# Antibody Fv substitutions against nucleoid-associated protein H0W78_06995

Target, H0W78_06995 from a Planctomycetota bacterium (possibly a single domain): MDLDSLMRGLGPIQDTMKKAESERAAAQFDGKAGGGAVVIHLKGDLTVSKVTIAPAAAQAATGDPSMLEDLVMVAINDALKQHTARFGASPDEQIQKLMGGSDLASLMGPLMRGLGR

Starting Fv: VH: EVQLQESGPSLVKPSQTLSLTCSVTGDSFSVALLSWIRKFPGNKLEYMGYIRRRGSTSYHPSLKSRISITRDTSKNQYYLQLNSVTTEDTATYYCASGFIFVWGAGTTVTVSS VL: DIVLTQSPATLSVTPGDSVSLSCRASQSIDKYLHWYQQKSHESPRLLIKYADESASGIPSRFSGSGSGTDFTLSINSVETEDFGMYFCQQPYSVPLTFGGGTKLEIK

Modelled complex:
Amino acid sequence: MDLDSLMRGLGPIQDTMKKAESERAAAQFDGKAGGGAVVIHLKGDLTVSKVTIAPAAAQAATGDPSMLEDLVMVAINDALKQHTARFGASPDEQIQKLMGGSDLASLMGPLMRGLGR
Amino acid sequence: EVQLQESGPSLVKPSQTLSLTCSVTGDSFSVALLSWIRKFPGNKLEYMGYIRRRGSTSYHPSLKSRISITRDTSKNQYYLQLNSVTTEDTATYYCASGFIFVWGAGTTVTVSS
Amino acid sequence: DIVLTQSPATLSVTPGDSVSLSCRASQSIDKYLHWYQQKSHESPRLLIKYADESASGIPSRFSGSGSGTDFTLSINSVETEDFGMYFCQQPYSVPLTFGGGTKLEIK
Repeated sequence: MDLDSLMRGLGPIQDTMKKAESERAAAQFDGKAGGGAVVIHLKGDLTVSKVTIAPAAAQAATGDPSMLEDLVMVAINDALKQHTARFGASPDEQIQKLMGGSDLASLMGPLMRGLGR
Repeated sequence: EVQLQESGPSLVKPSQTLSLTCSVTGDSFSVALLSWIRKFPGNKLEYMGYIRRRGSTSYHPSLKSRISITRDTSKNQYYLQLNSVTTEDTATYYCASGFIFVWGAGTTVTVSS
Repeated sequence: DIVLTQSPATLSVTPGDSVSLSCRASQSIDKYLHWYQQKSHESPRLLIKYADESASGIPSRFSGSGSGTDFTLSINSVETEDFGMYFCQQPYSVPLTFGGGTKLEIK
């Protein structure tokens, strides 16, 4: 086993992972409910950047917040559904989707053979 | 998806009460708010009012004295009552859900002697 | 109440023409404006939501623009099935209101 070959292989893997993480963090999704009465602006890192509520929806919720609670729940779940569709639901699916857009899979074979894997 | 279907009489006499039913099938979350809308013979649309999930209502001020919107949660049905109708209440009546309306098929009601 | 004024009231065109329909609000409603199409004996069909977002399944020849008080629905190369009524509607403030409509008819 050539240690120098192993060490030279780590750089491209690290670069590929940094690129994939940057692309994921830049992604944006809009989860909507009530035909856009509530919009949840979700980022690829699962943080919410903005919540938008139409003025008429806010007026209609006066004295009955359950309507907005339902709309917010639906909008959040819609944003998460879009995130899952793009990045996968499980760690295995997320890795698989990342590899579809990167060279990571082609780099891991030599690395694993170098470690006796 | 949600589907909405209006039903009720096609002819009502002046001074009587107009009663319509909106039957809802499909996704309950698309019906957080149920509205009634009517279209007059001249193609003018009027928003009549709505009922929220917990049963509270809001009515157009011009109709407030004679309109009632109710629901039966066990049947997934919503009801419009309009009292003391005149020939000016002749219209096609729609139920609709949400603020971007998903419209029912509509039912035409003629108020005539 | 927010008044929506649509113009023209009637627009006579030949299939293949491109047209624009106007909706003006009595106060700013940001981008909170929807466009509906209604053909004879049918319920209204959502075309454009929030001024410029196409509804699901709407042909690309329909587009919307505007914000604030002035809004436009554009139809590129009108087809025979496009003739009918077009309504704007504001979801900005209760009571929700509609424009008076524009009739698109064959010349």

The site comprised a glycine loop (Gly34 to Gly36), an alanine-rich helical stretch (Pro55 to Ala61), a turn containing Asp64, and helical residues including Ser66, Met67 and Leu71. Binder residues are marked HC (heavy chain) or LC (light chain), and unmarked residues belong to the target. Numbering is sequential along each chain.

All structures and outcomes were computed, and none came from an assay. Each candidate was built on and compared with the current lead, initially the starting Fv, which could not be placed reliably on the target.

## 1. HC Y50N and LC Y32L

HC Tyr50 (CDR-H2) and LC Tyr32 (CDR-L1), neither with assignable contacts, gave way to smaller, nonaromatic residues. The candidate came out behind in the prediction. Its placement remained uncertain, leaving no structural explanation.

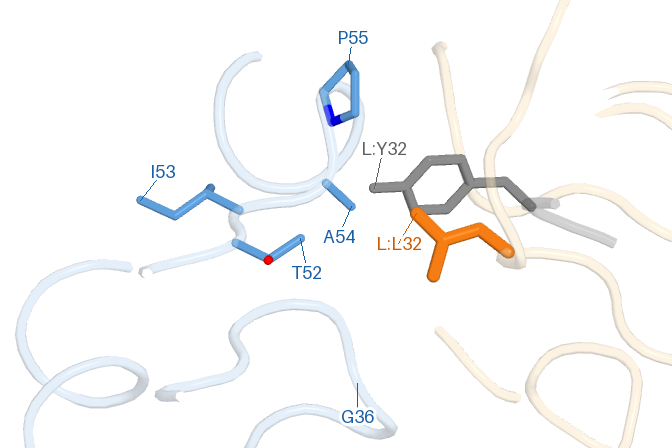
LC Y32L near Gly36 and Thr52 to Pro55, with the old side chain gray, the new one orange and target residues blue. Dashes in these pictures mark polar contacts in a single prediction; the description keeps to bonds found in a majority of the models.

## 2. HC R52K and HC F101L

HC Arg52 (CDR-H2) became lysine and HC Phe101 (CDR-H3) became leucine, again with no known contacts beforehand. These substitutions were expected to help and were carried forward.

A defined pose emerged, in which HC Lys52 formed a salt bridge with Asp64, hydrogen-bonded to the Ala60 backbone and lay against Met67. Lysine plausibly suited this spot by combining a charged tip with a slender nonpolar stem. HC Leu101 made no persistent contact, although an indirect contribution remained possible.

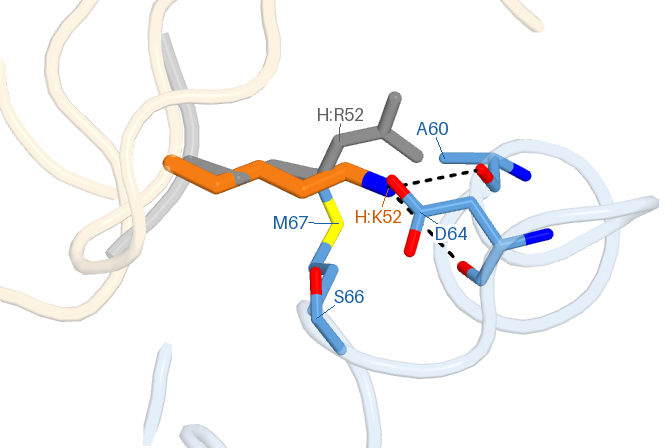
HC R52K beside Ala60, Asp64, Ser66 and Met67, with the two designs overlaid.

## 3. HC R53M and HC S56N

In CDR-H2, HC Arg53 rested against Asp70 and HC Ser56 hydrogen-bonded to Asp64. Changing them to methionine and asparagine was expected to hurt. The pose became uncertain, perhaps because a positive charge was removed from an acidic area, though the two effects could not be separated.

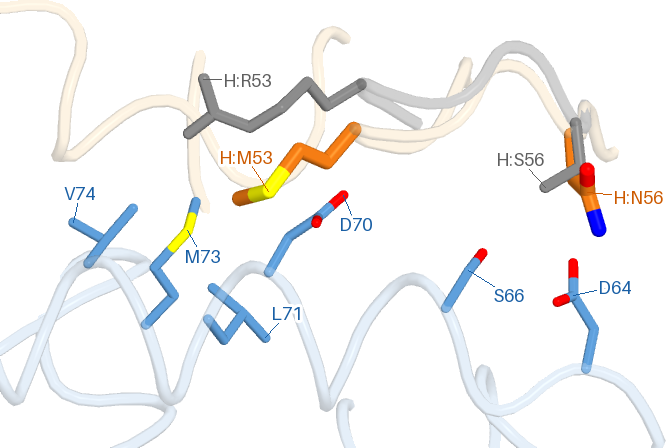
HC R53M and HC S56N near Asp64, Ser66 and Asp70, with the designs overlaid.

## 4. HC S56K and LC V94I

This candidate replaced HC Ser56, the hydrogen-bond partner of Asp64, with lysine. It also lengthened LC Val94 (CDR-L3), which touched Gln59 and bonded to it through its own backbone. The pair came out ahead in the prediction and became the current lead.

LC Ile94 kept the Gln59 interactions and reached Ala56, while HC Lys56 only grazed Gly63 and Asp64. HC Arg54 gained a hydrogen bond to Ser66, and HC Arg53 left Asp70. Both the extra nonpolar coverage and the added charge near an aspartate may have contributed.

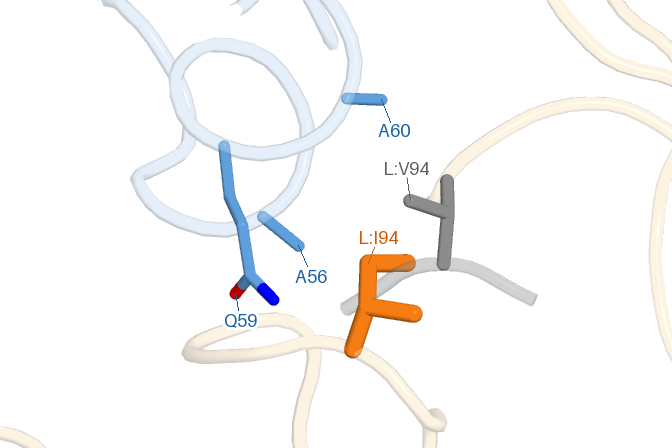
LC V94I beside Ala56, Gln59 and Ala60.

## 5. HC S30V and HC F99L

HC Ser30 (CDR-H1), which brushed Gly34, became valine. HC Phe99 (CDR-H3), which covered Ala37, Ala56 and Ala57 and shared a backbone hydrogen bond with Gly35, became leucine. The prediction put this candidate behind.

HC Val30 remained peripheral. HC Leu99 retained the alanine contacts but not the bond, and HC Arg54 lost a salt bridge with Asp70. Leucine may have filled the alanine-lined surface less well than a flat ring.

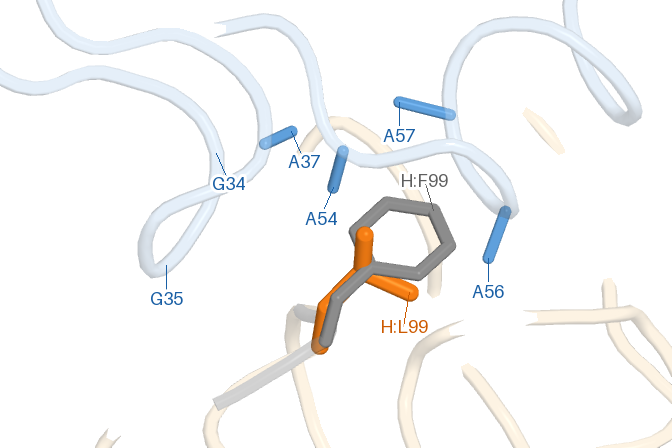
HC F99L among Gly35, Ala37, Ala56 and Ala57.

## 6. HC A32N and LC Y92P

HC Ala32 (CDR-H1) touched Leu71, while LC Tyr92 (CDR-L3) lay against Pro55 and formed a backbone hydrogen bond with Ala56. Asparagine and proline in their places were expected to hurt greatly, and no reliable pose remained. Either could have been responsible: asparagine brought a polar group to a hydrophobic contact, and proline removed the ring and constrained the backbone.

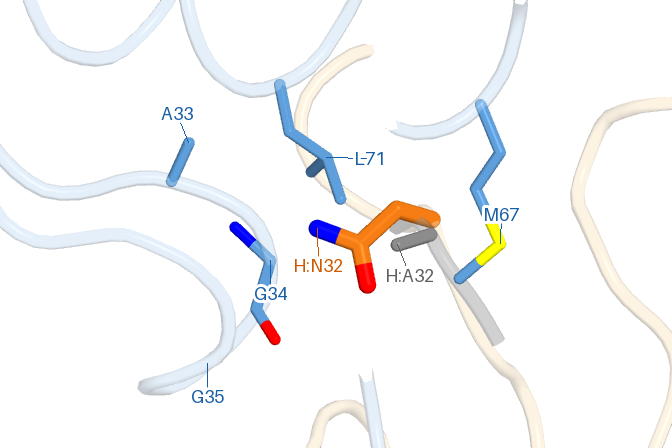
HC A32N near Gly34, Met67 and Leu71, with the designs overlaid.

## 7. LC Y32H and LC Y50W

LC Tyr32, resting on Pro55, became histidine, and LC Tyr50 (CDR-L2), hydrogen-bonded to the Gly36 backbone, became tryptophan. The candidate fell behind in the prediction.

LC His32 touched Ala54 and Pro55, and LC Trp50 met Gly36 without the bond. HC Phe99 and HC Ile100 also lost their backbone bonds to Gly35, suggesting a disturbed fit along the glycine loop.

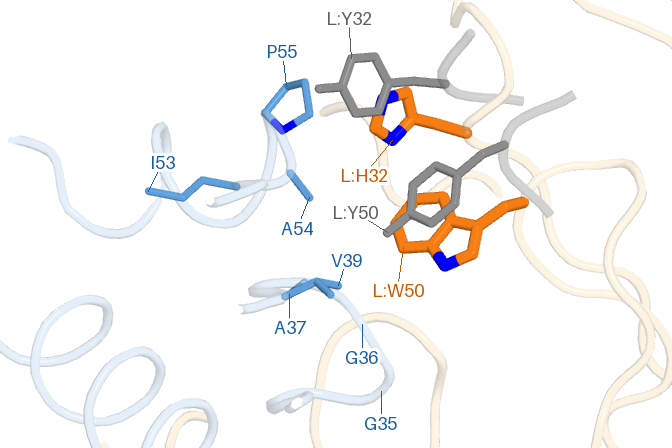
LC Y32H and LC Y50W near Gly35, Gly36, Ala54 and Pro55.

## 8. LC Y50L and LC L96V

Leucine replaced LC Tyr50, the partner of the Gly36 backbone, and valine replaced LC Leu96 (CDR-L3), which just reached Ala56. This pair came out far behind in the prediction.

Neither new residue held a lasting contact, and the CDR-H3 bonds to Gly35 disappeared. The shorter side chains probably could not span the gap to the target, and leucine offered no hydroxyl for the exposed loop backbone.

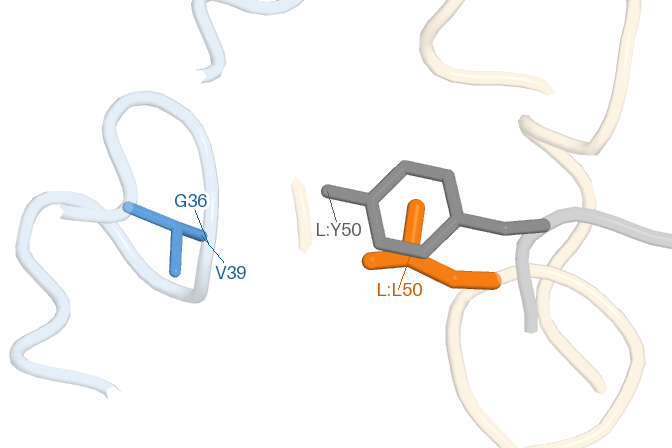
LC Y50L near Gly36 and Val39.

## 9. HC F99Y and LC Y92T

HC Phe99, on the alanine patch and bonded to Gly35, gained a hydroxyl. LC Tyr92, against Pro55 and bonded to Ala56, became threonine. The substitutions were expected to hurt substantially, and the Fv could no longer be placed with confidence. A hydroxyl among methyl groups and the loss of a ring against proline were both plausible causes.

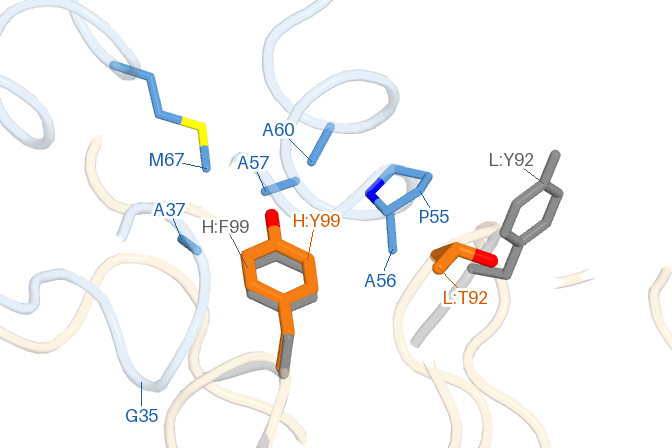
HC F99Y and LC Y92T around Ala37, Pro55, Ala56 and Ala57, with the designs overlaid.

## 10. HC Y50I and LC Y32W

HC Tyr50, in marginal contact with Ala60, became isoleucine, while LC Tyr32, on Pro55, became tryptophan. The prediction left the candidate far behind, with no dependable pose. The larger ring may have crowded Pro55, or β-branched isoleucine may have unsettled CDR-H2.

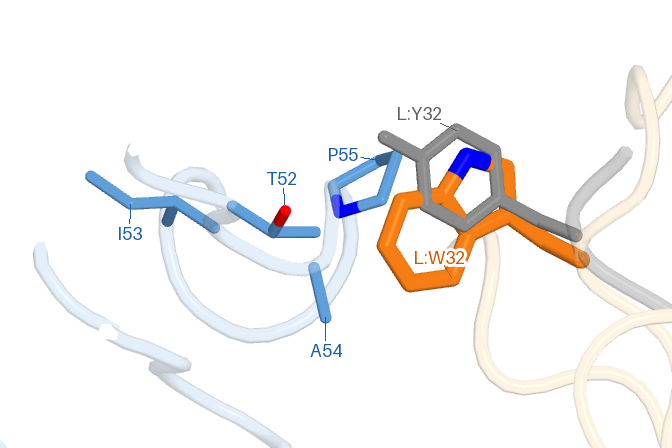
LC Y32W beside Thr52, Ile53, Ala54 and Pro55.

## 11. HC S30A and HC F99Y

Alanine replaced HC Ser30 at the edge of Gly34, and tyrosine replaced HC Phe99 over Ala37, Ala56 and Ala57. The combination was expected to hurt badly, and the pose was lost. Because candidate 9 shared HC F99Y and fared similarly, a poorly accommodated hydroxyl was the simplest inference, though it was never tested alone.

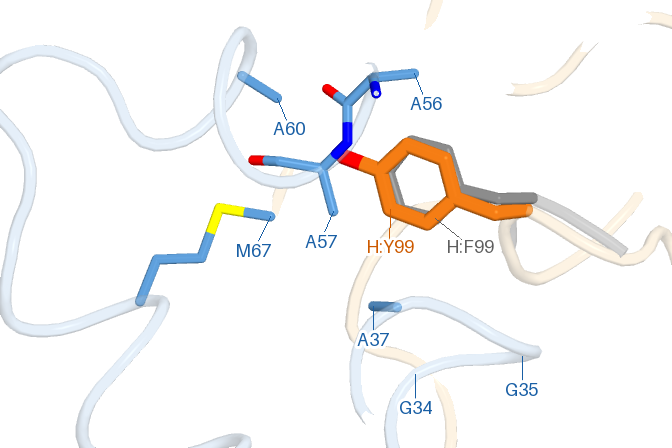
HC F99Y among Ala37, Ala56, Ala57, Ala60 and Met67, with the designs overlaid.

## 12. HC I100L and LC L96F

HC Ile100 (CDR-H3), which touched Gly36 and shared a backbone bond with Gly35, became leucine. LC Leu96, skimming Ala56, became phenylalanine. The prediction placed this candidate ahead, making it the current lead.

LC Phe96 settled against Ala56, and HC Leu100 lay on Gly35 without the bond. HC Phe99 extended to Ala60 and Met67, and LC Tyr50 bonded to the Gly35 backbone. Peripheral contacts with Asp70, Leu71 and Val74 were lost, so fuller central packing apparently outweighed losses at the rim.

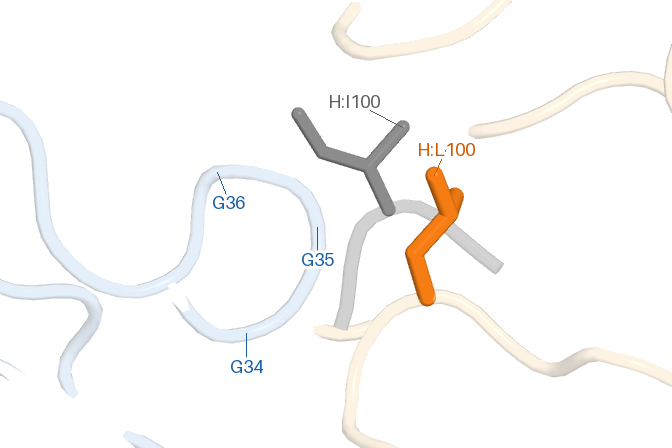
HC I100L beside Gly34, Gly35 and Gly36.

## 13. HC Y50R and HC L100A

HC Tyr50, at the fringe of Ala60, became arginine, and HC Leu100, on Gly35, became alanine. The candidate came out far behind in the prediction.

HC Ala100 still touched Gly35, but HC Arg50 found no stable partner, and HC Lys52 lost its salt bridge with Asp64. The new charge may have displaced the nearby lysine, or the smaller alanine may have loosened the fit.

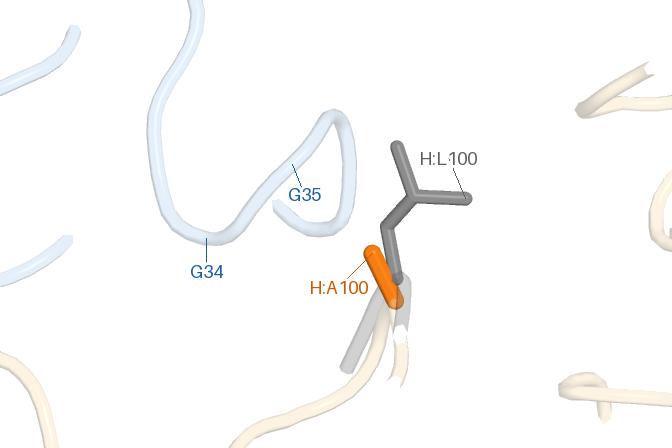
HC L100A beside Gly34 and Gly35.

## 14. HC L34W and LC P91A

Tryptophan replaced HC Leu34 (CDR-H1), which had no regular target contact, and alanine replaced LC Pro91 (CDR-L3), which grazed Ala56. The pair was expected to help and was carried forward.

Contacts at both positions were unchanged, although HC Ala32 now met Met67. This did little to explain the gain, which may have arisen from loop support within the Fv.

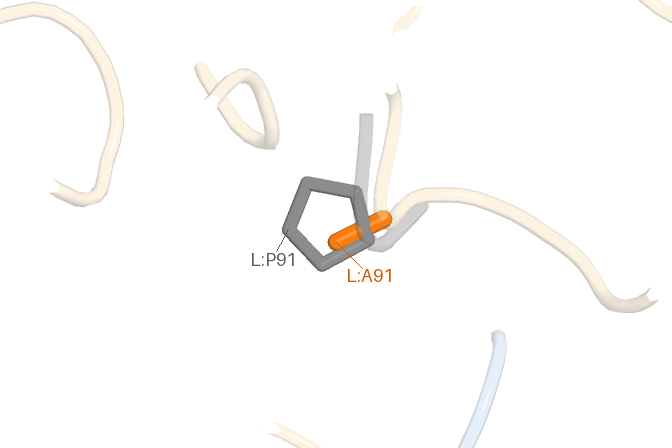
LC P91A, with no target residue close enough to be drawn.

## 15. HC K52H and LC Y50L

HC Lys52, which engaged Ala60, Asp64 and Met67, became histidine. LC Tyr50, which bonded to Gly35 and covered Gly36, became leucine. These substitutions were expected to hurt.

HC His52 touched Met67 and bonded to its backbone but, being shorter and mostly neutral, made no salt bridge. LC Leu50 only brushed Lys32 and the glycine loop. Each substitution removed a polar anchor, which probably explained the decline.

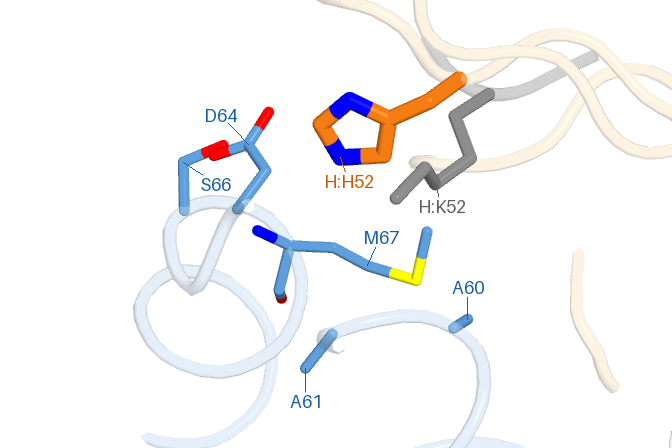
HC K52H near Ala60, Asp64 and Met67.

## 16. HC R54H and LC Y32N

Histidine replaced HC Arg54 (CDR-H2), which hydrogen-bonded to Ser66, and asparagine replaced LC Tyr32, which covered Ala54 and Pro55. In the prediction, the candidate trailed the current lead. Both new residues made only glancing contact with those partners, suggesting insufficient reach.

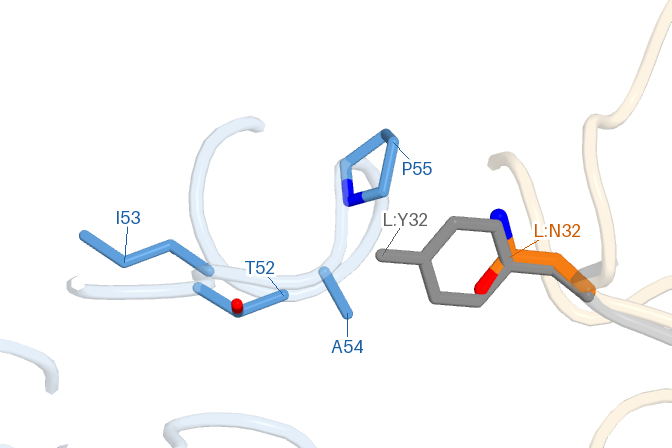
LC Y32N beside Thr52, Ile53, Ala54 and Pro55.

## 17. HC S30W and HC R54Y

HC Ser30, by then without a consistent contact, became tryptophan, and HC Arg54, bonded to Ser66, became tyrosine. The candidate came out about level in the prediction and was not kept.

HC Trp30 reached Asp70, Met73 and Val74, while HC Tyr54 touched Ser66 and hydrogen-bonded to Asp70. These rim contacts may have added little, or merely offset the loss of arginine.

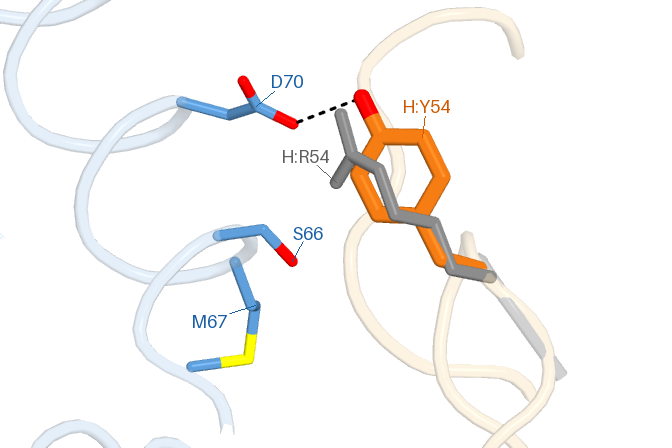
HC R54Y beside Ser66, Met67 and Asp70.

## 18. HC F29M and HC Y50M

Methionine replaced both HC Phe29 (CDR-H1), which had no sustained contact, and HC Tyr50, which grazed Ala60. The pair was expected to make little difference, and the current lead stayed.

HC Met29 touched Asp70, and HC Met50 still grazed Ala60. HC Ser30 gained hydrogen bonds to Gly34, while LC Ile94 left Ala56, so gains and losses may have cancelled.

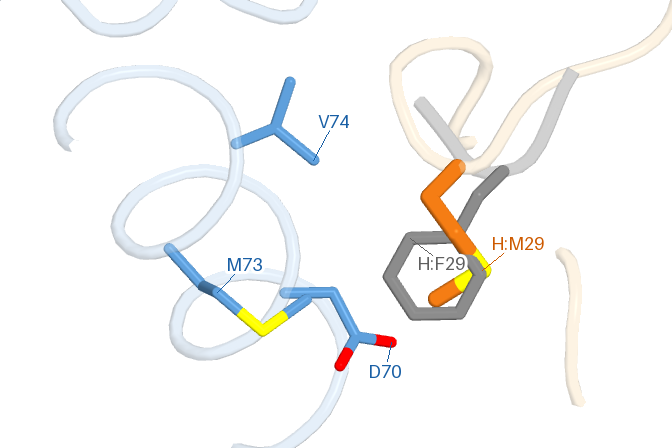
HC F29M near Asp70, Met73 and Val74.

## Overall lead

Candidate 14 was the best design, combining HC L34W, R52K, S56K, I100L and F101L with LC P91A, V94I and L96F. It came out far ahead of the starting Fv in the prediction, with a moderately confident interface.

Final Fv: VH: EVQLQESGPSLVKPSQTLSLTCSVTGDSFSVALWSWIRKFPGNKLEYMGYIKRRGKTSYHPSLKSRISITRDTSKNQYYLQLNSVTTEDTATYYCASGFLLVWGAGTTVTVSS VL: DIVLTQSPATLSVTPGDSVSLSCRASQSIDKYLHWYQQKSHESPRLLIKYADESASGIPSRFSGSGSGTDFTLSINSVETEDFGMYFCQQAYSIPFTFGGGTKLEIK

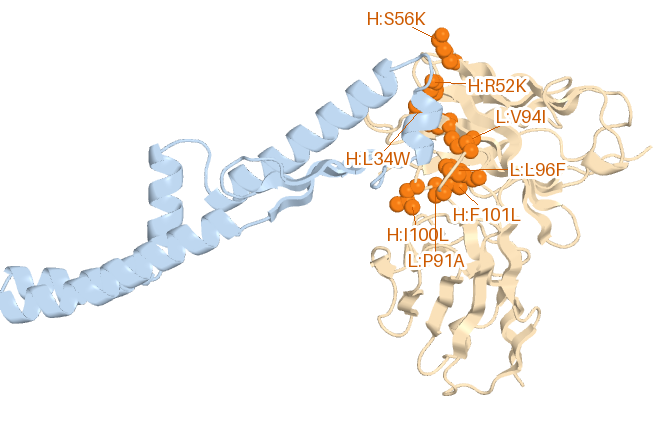
The final complex, with the target pale blue, the binder pale orange and side chains differing from the start as orange spheres.

## What the predictions favored

The predictions favored large nonpolar side chains over the target's small residues. HC Phe99 covered Ala37, Ala56, Ala57, Ala60 and Met67, with LC Ile94 and LC Phe96 also on Ala56, HC Leu100 on Gly35 and HC Ala32 on Met67. Tyrosines at LC 32 and LC 92 covered Pro55.

Polar anchors surrounded this core: HC Lys52 to Asp64 and the Ala60 backbone, HC Arg54 to Ser66, LC Tyr50 to the glycine loop, and the backbones of LC 92 and LC 94 to Ala56 and Gln59.

Because substitutions came in pairs, individual preferences remained inferences. The predictions argued against tyrosine or leucine at HC 99, histidine at HC 52, and the tested replacements of the LC 32, 50 and 92 tyrosines. At HC 50, methionine appeared tolerated, whereas candidates with asparagine, isoleucine or arginine fell behind. Extending contacts toward Asp70, Met73 and Val74 brought no predicted net gain.